# Fitting a minibinder to an LXG domain protein

The target is an LXG domain-containing protein from Ligilactobacillus equi, possibly just one domain of it. Its binding site runs along neighboring helices, with a hydrophobic stretch toward one end and several acidic side chains toward the other. The binder has 69 residues and meets this surface mainly with its first helix.

Target sequence: MAKRANLGIYMRTLSQVIDTTEQMGERLNPYFEDVKAQTQGQKELTAEDFATIQKNFHDGVVLYEANAKGLAEVQAPIQVIGMHKLLVAAYRDFYQGCVQMDASLDYQAHSVDQATFEAAEDQQTQAMDKVSSQVQRILRKLM

Starting binder: RNYEENNKAAKHIHLMILVAMARRLVEAGDPEDKEKIETLIEQVKEGIRKGNPADFPDIAADLEEVMAQ

Co-folded model of the target and the binder:
Amino acid sequence: MAKRANLGIYMRTLSQVIDTTEQMGERLNPYFEDVKAQTQGQKELTAEDFATIQKNFHDGVVLYEANAKGLAEVQAPIQVIGMHKLLVAAYRDFYQGCVQMDASLDYQAHSVDQATFEAAEDQQTQAMDKVSSQVQRILRKLM
Amino acid sequence: RNYEENNKAAKHIHLMILVAMARRLVEAGDPEDKEKIETLIEQVKEGIRKGNPADFPDIAADLEEVMAQ
Repeated sequence: MAKRANLGIYMRTLSQVIDTTEQMGERLNPYFEDVKAQTQGQKELTAEDFATIQKNFHDGVVLYEANAKGLAEVQAPIQVIGMHKLLVAAYRDFYQGCVQMDASLDYQAHSVDQATFEAAEDQQTQAMDKVSSQVQRILRKLM
Repeated sequence: RNYEENNKAAKHIHLMILVAMARRLVEAGDPEDKEKIETLIEQVKEGIRKGNPADFPDIAADLEEVMAQ
């Protein structure tokens, strides 16, 4: 059996990336909702609110960048190399959507570019659908 | 709204990864808690089939705890 030691490391890497992505998403959700409410005229955020959002969105960007690098660096089993490359690309798209969402906020002016925010939200959603699809394909192949 | 749906998707695929890892452990080594692990796997599959993610955090933690031993 050729080099199956990497399968355990591979599966643990997938598990850690997805778990931390989910946990950060839960952490960021109330801040995302606050910003969205302001873009819709339903809420007026304070300077203190923007400072808190900035810290949390930046922490998210840092985490997602590290996850994208970890996925790109892990050795995928030969049976799923193609699917894994698609997963890496999809996760990078998700990360870039998060960078774009952070960039939609002007933390000095306490304002949000609604068009950029909505485009970033859509990019994150489309990218997460692709991440989900590729993980499921990989699992079907390896099981 | 979209974040909530993204988080549900991430929870779902995380549980699928944990199930796959748990199945490999059972098949490869016949672990001490085999029956408990198999019960947790079936609970995850039931939650996924019903579309009820409310139970997923507890089941995931239980699976991780058992697999750590």

All structures and binding outcomes here come from computation, not measurement. Each step makes replacements in the parent sequence, the best binder so far, and is compared with it.

## Along the binder's first helix

We begin with R1K + Y3N. Binder R1 only grazes the target, while Y3 rests against target L28, N29, F32, M101 and Q124, hydrogen bonding to Q124. The change seems to hurt predicted binding. The binder shifts, K1 finds no steady partner, and N3 touches F32 and hydrogen bonds to N29. Covering less of this partly hydrophobic patch may contribute.

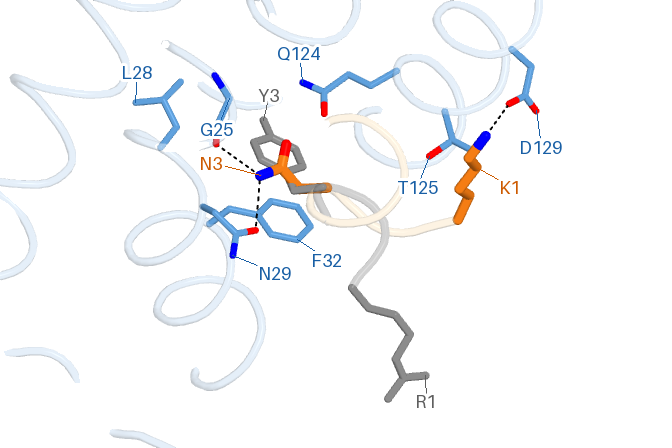
Y3N and R1K near target L28, N29 and F32, with old side chains gray, new ones orange and target residues blue. In every panel, a dashed line is a polar contact in that particular model; some don't hold up in repeat predictions, and the text doesn't count them.

Let's talk about Y3M + I13L, which replaces that tyrosine and an isoleucine lying on target I18, S132 and V135. It hurts predicted binding. L13 keeps the same partners, but M3 reaches only F32. Binder N2 stops packing against target E121, while N6 gains a hydrogen bond to target T125. The N-terminal end may sit less snugly in this combination.

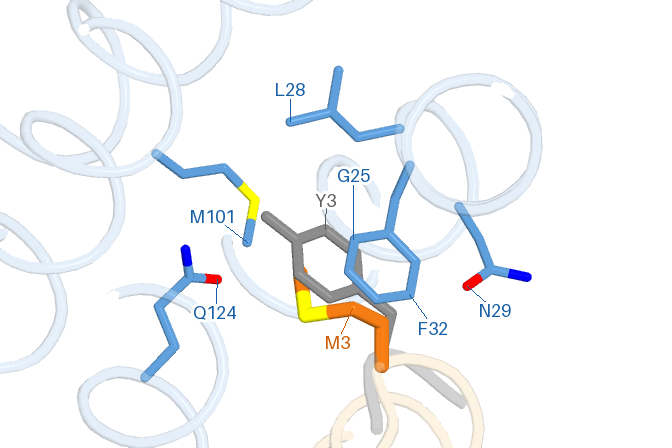
Y3M beside target L28, N29, F32 and M101.

Next is E4Y + H14N. Binder E4 sits near the like-charged target E33, and H14 lies against target S15 and D19, hydrogen bonding to S15. Incorporating the pair is expected to reduce affinity sharply. No reliable bound arrangement emerges, so there are no contacts to explain it.

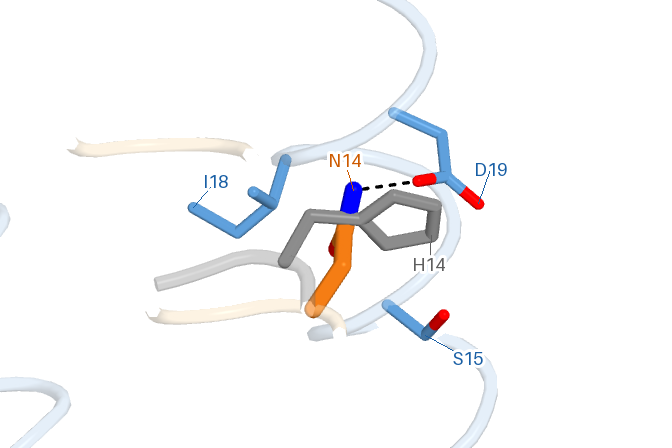
H14N with target S15, I18 and D19.

R1E + K11E + M16K alters the loosely placed R1, a lysine salt-bridged to target E22 and E26, and a methionine touching target Q136. The change seems to hurt predicted binding badly, leaving the binder's position uncertain. A glutamate facing E22 and E26 could be repelled, though any of the replacements may matter.

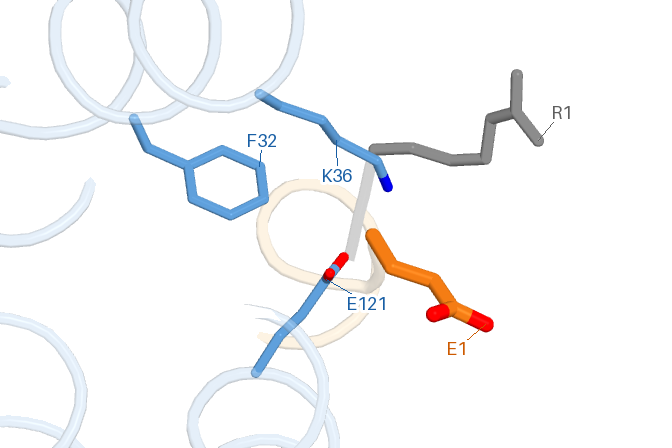
R1E, laid onto the parent's pose, with target F32, K36 and E121.

## The polar rim and the hydrophobic stretch

Let's talk about R1S + A9K. Binder R1 brushes target F32, E33 and K36, and A9 scarcely reaches target M128. The pair helps predicted binding and enters the parent sequence. S1 hydrogen bonds to target N29, while K9 lies along M128 and forms a salt bridge with target D129. Lysine plausibly suits this spot because its hydrocarbon stem covers the methionine while its charged tip meets the aspartate, although the serine may contribute too.

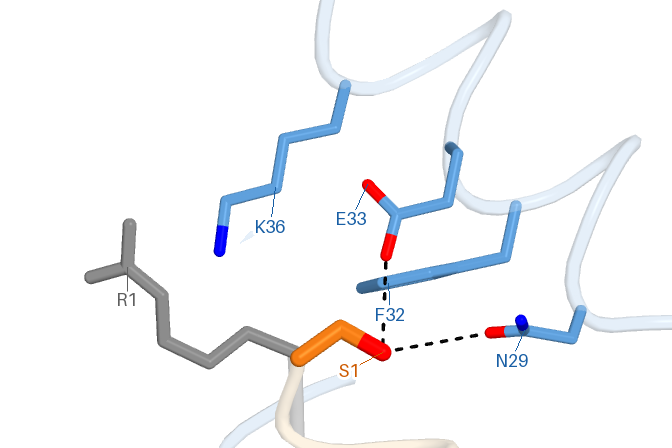
R1S near target N29, F32, E33 and K36.

Y3T + N7K replaces the tyrosine on the target's F32 patch and an asparagine that touches target G25 and E26, hydrogen bonding to the G25 backbone. Incorporating it is expected to reduce affinity greatly. T3 keeps only N29 and F32. K7 pairs with E26, but binder K11 loses that salt bridge, and the bonds from position 7 to G25 and from binder N2 to target E121 disappear. Reassigning a salt bridge probably cannot repay those losses.

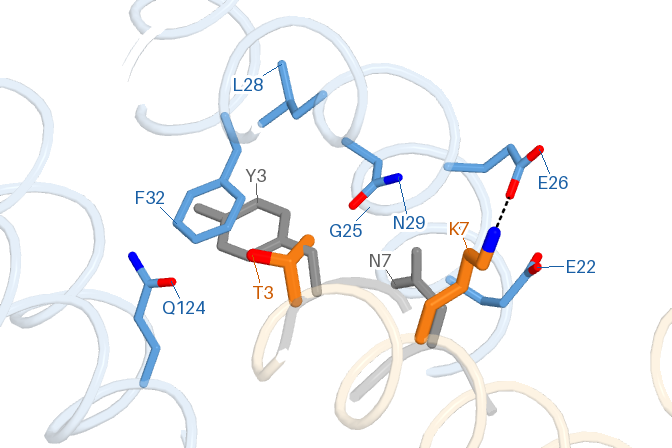
Y3T and N7K with target G25, E26, N29 and F32.

I13L + I17H turns to the hydrophobic stretch, where binder I13 covers target I18, S132 and V135, and I17 nestles among target L14, S15, I18, V135 and L139. The change seems to hurt predicted binding severely, and no dependable complex results. Histidine is the likelier cause, since burying its polar ring among greasy side chains is costly.

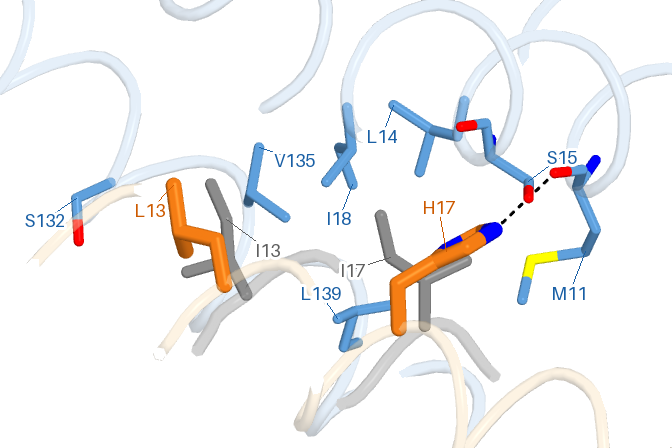
I17H and I13L among target L14, I18, V135 and L139.

Let's talk about Y3E + E4K + K11R. Binder Y3 covers the F32 patch, E4 skims target N29, and K11 pairs with target E22 and E26. The combination leaves predicted binding about the same, and the parent stays. E3 touches N29 and F32, K4 leans on N29, and R11 bridges only to E22. Tyrosine is apparently dispensable here, perhaps because other replacements offset its lost contacts.

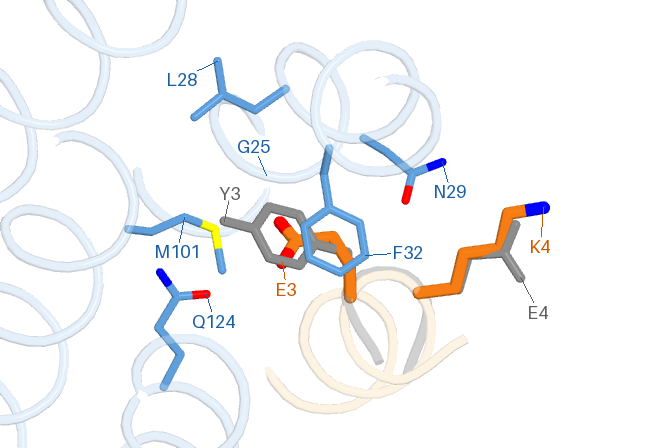
Y3E and E4K near target L28, N29 and F32.

## Around target S15, D19 and E22

In M16V + M21R + R23M, the outgoing binder residues touch the target at Q136, at M11 and R12, and at M143, respectively. Incorporating them is expected to reduce affinity sharply. V16 meets target L139 instead, and M23 hardly reaches M143. R21 hydrogen bonds to target S15 but sits near the positive R12, while binder H14 loses its hold on S15 and I18. Repulsion and competition for S15 are both plausible costs.

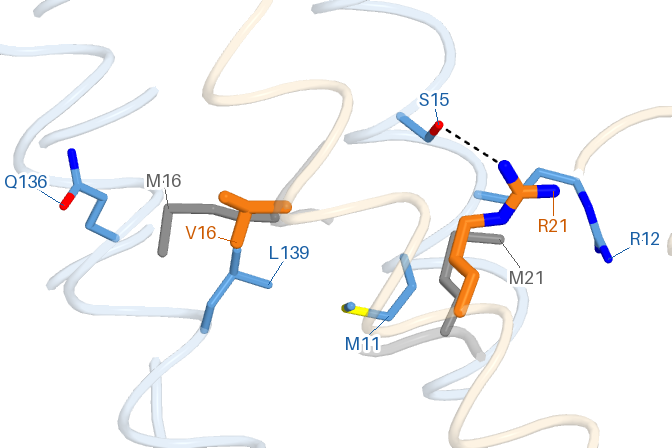
M21R and M16V with target M11, R12, S15, Q136 and L139.

N7D + H14M + R24K replaces the binder's hydrogen-bonding partners for target G25 and S15, plus an arginine resting on target L7. The change seems to hurt predicted binding badly. With no trustworthy pose, the cause is open, though D7 would bring negative charge close to target E26.

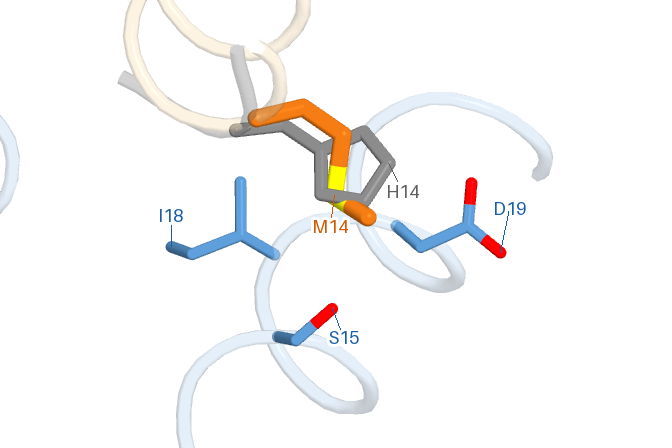
H14M beside target S15, I18 and D19.

Let's talk about H14S + M21Y. Binder H14 spans target S15, I18 and D19, and M21 lies over target M11 and R12. The pair hurts predicted binding. S14 hydrogen bonds to D19 but gives up the ring's packing, while Y21 keeps M11 and hydrogen bonds to R12. Farther away, binder N6 gains target T125, but N2 and Y3 lose their bonds to target E121 and Q124. The new polar contacts may not compensate for a looser fit.

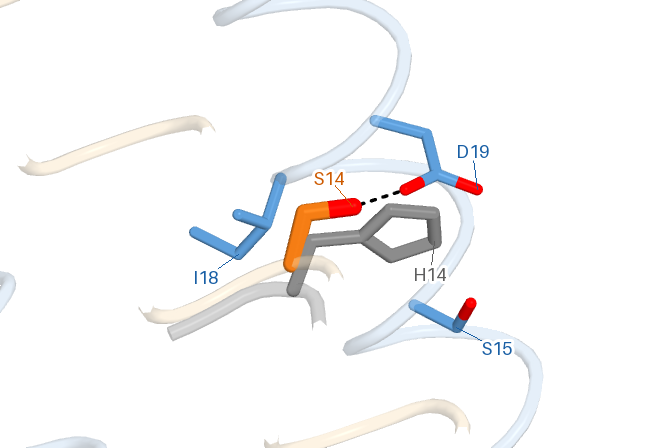
H14S with target S15, I18 and D19.

N2H + A10H puts histidines in place of an asparagine bonded to target E121 and an alanine tucked against target E22. Incorporating them is expected to reduce affinity greatly, and the binder finds no convincing placement. These positions may lack room for a ring, though there are no contacts to confirm it.

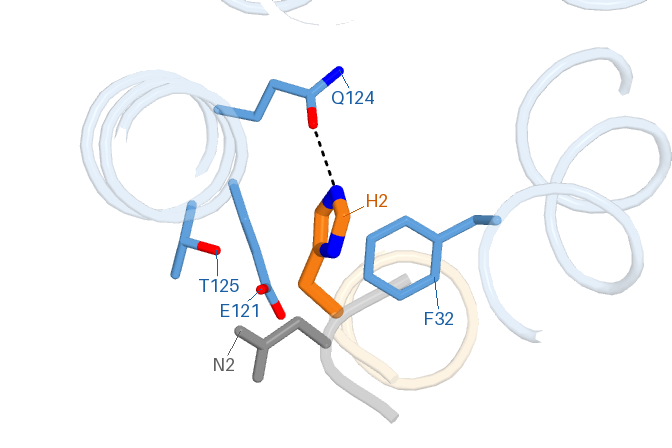
N2H near target E121, Q124 and T125.

I13A + R24Q shortens the binder side chains that lie on target I18, S132 and V135 and on target L7. The change seems to do little to predicted binding and is not kept. A13 touches only V135, while Q24 keeps L7 and adds target M143. Binder K9 packs against target D129, and K11 loses its bridge to target E26. Gains and losses may roughly cancel.

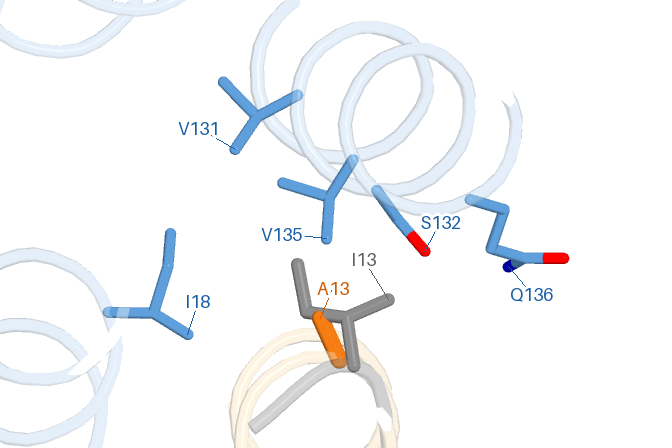
I13A with target I18, S132 and V135.

## The F32 and E121 end and its neighbors

Let's talk about N2S + Y3M. Binder N2 hydrogen bonds to target E121, and Y3 stretches from target L28 to Q124. The pair helps predicted binding greatly and joins the parent sequence. S2 keeps the E121 bond, and M3 settles on target L28, N29 and F32. Binder K11 loses its bridge to target E26, while binder E64 no longer sits near the like-charged target D19. Methionine reached only F32 in the earlier Y3M + I13L variant, so the smaller serine may help it seat, although the variants differ elsewhere too.

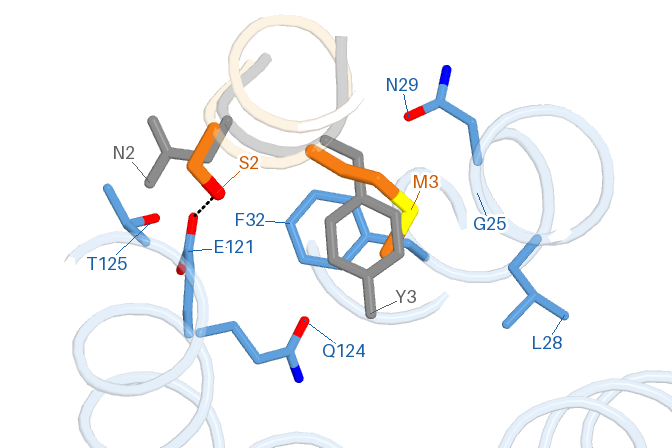
Y3M and N2S with target L28, N29, F32 and E121.

E4V + N6E replaces the glutamate near target E33 and an asparagine lying on target M128. Incorporating it is expected to reduce affinity sharply. V4 barely reaches the target. E6 packs against target Q124, T125 and M128 and hydrogen bonds to T125, but binder M3 slips off target L28 and N29, N7 leaves target E26, and E64 approaches target D19 again. The added contacts may pull the helix out of its favored position.

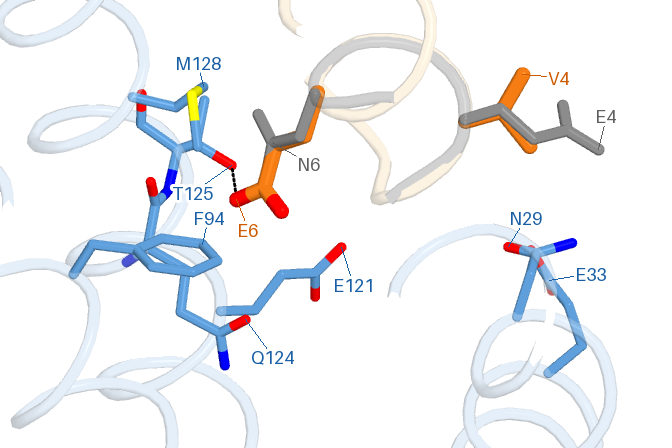
N6E and E4V near target N29, E33, T125 and M128.

S2G + I17L alters the serine bonded to target E121 and the isoleucine in the hydrophobic stretch. The change seems to hurt predicted binding badly. L17 keeps all of isoleucine's partners, G2 loses the hydrogen bond, and binder E64 returns toward target D19. Glycine may loosen the start of the helix, but a poorer leucine fit cannot be excluded.

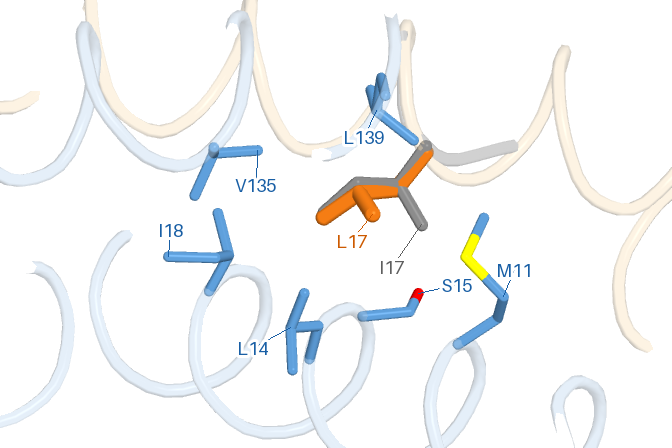
I17L among target L14, I18, V135 and L139.

Let's talk about S2N + E4L, which replaces that same serine and the glutamate beside target E33. It hurts predicted binding greatly. N2 still bonds to target E121, L4 touches target N29, and binder K11 bridges to target E22. However, binder M3 loses target L28, N7 loses target E26, and E64 nears target D19. This fits the idea that serine helps methionine seat, though leucine could also be responsible.

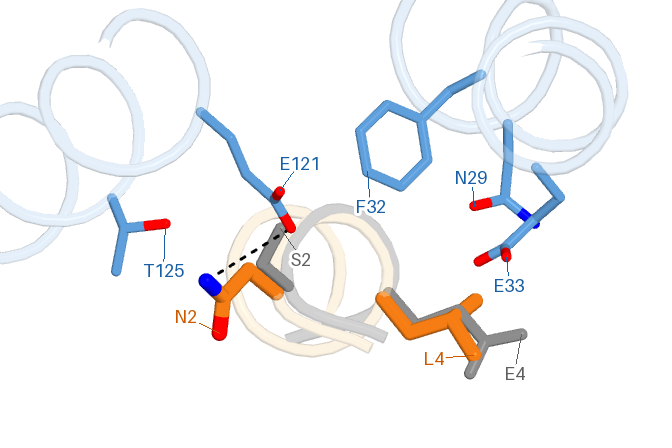
S2N and E4L with target N29, E33 and E121.

In E4K + K11A + T39E, binder E4 starts near target E33, K11 rests on target E22 without a salt bridge, and T39, in the second helix, has no steady target contact. Incorporating the set is expected to boost affinity, and it is carried forward. K4 lies against target N29, A11 still touches E22, E39 stays clear of the target, and binder I13 gains target V131. Removing the repulsion with E33 may help, but valine and leucine also removed it in variants that fared poorly, so charge relief alone guarantees nothing.

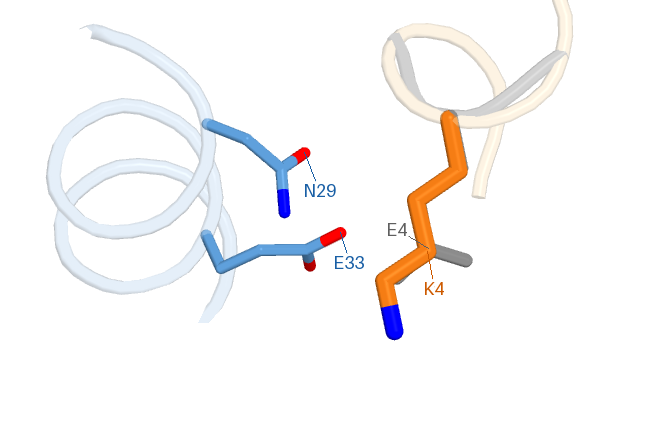
E4K beside target N29 and E33.

## What this target wants

The best design carries R1S + N2S + Y3M + E4K + A9K + K11A + T39E. Its predicted binding is far better than the start's, with a confidently modelled interface.

Final binder: SSMKENNKKAAHIHLMILVAMARRLVEAGDPEDKEKIEELIEQVKEGIRKGNPADFPDIAADLEEVMAQ

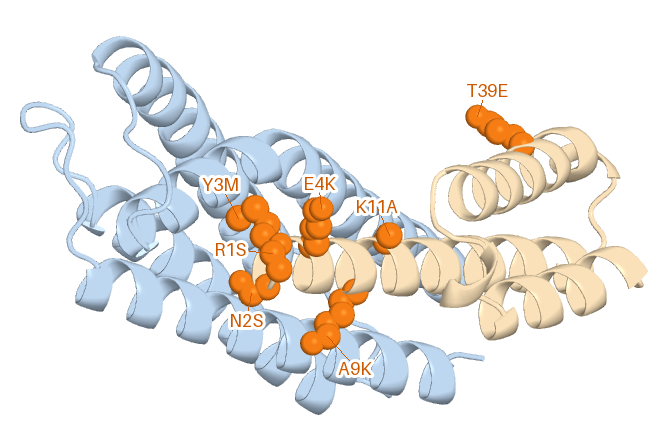
The whole final complex, with the target pale blue, the binder pale orange and side chains that differ from the start as orange spheres.

The predictions favor a helix with a hydrophobic center and well-matched polar edges, though replacements always came in groups, so individual preferences are inferences. Binder I17 fills the patch around target L14, I18, V135 and L139, supported by the more forgiving position 13. H14 packs and hydrogen bonds at target S15, M21 covers target M11 and R12, and R24 rests on target L7 while bonding to the target's L142 backbone.

Toward the binder's N-terminus, the favored arrangement has small hydrogen-bonding serines at positions 1 and 2, facing target E33 and E121, and methionine at 3 on target L28 and F32. N7 holds the target's G25 backbone, and A10 fits against target E22. Lysine suits position 4 beside target N29 and position 9, where it reaches target M128 and D129. Position 11 can do without a salt bridge, and in the final design binder K50 pairs with target E26.

The predictions argue against burying a polar ring at binder position 17, giving up H14, or crowding positions 2 and 10. They also discourage acidic residues facing target E22 and E26 and positive charge beside target R12. An added hydrogen bond or salt bridge appears worthwhile only when the rest of the helix stays seated.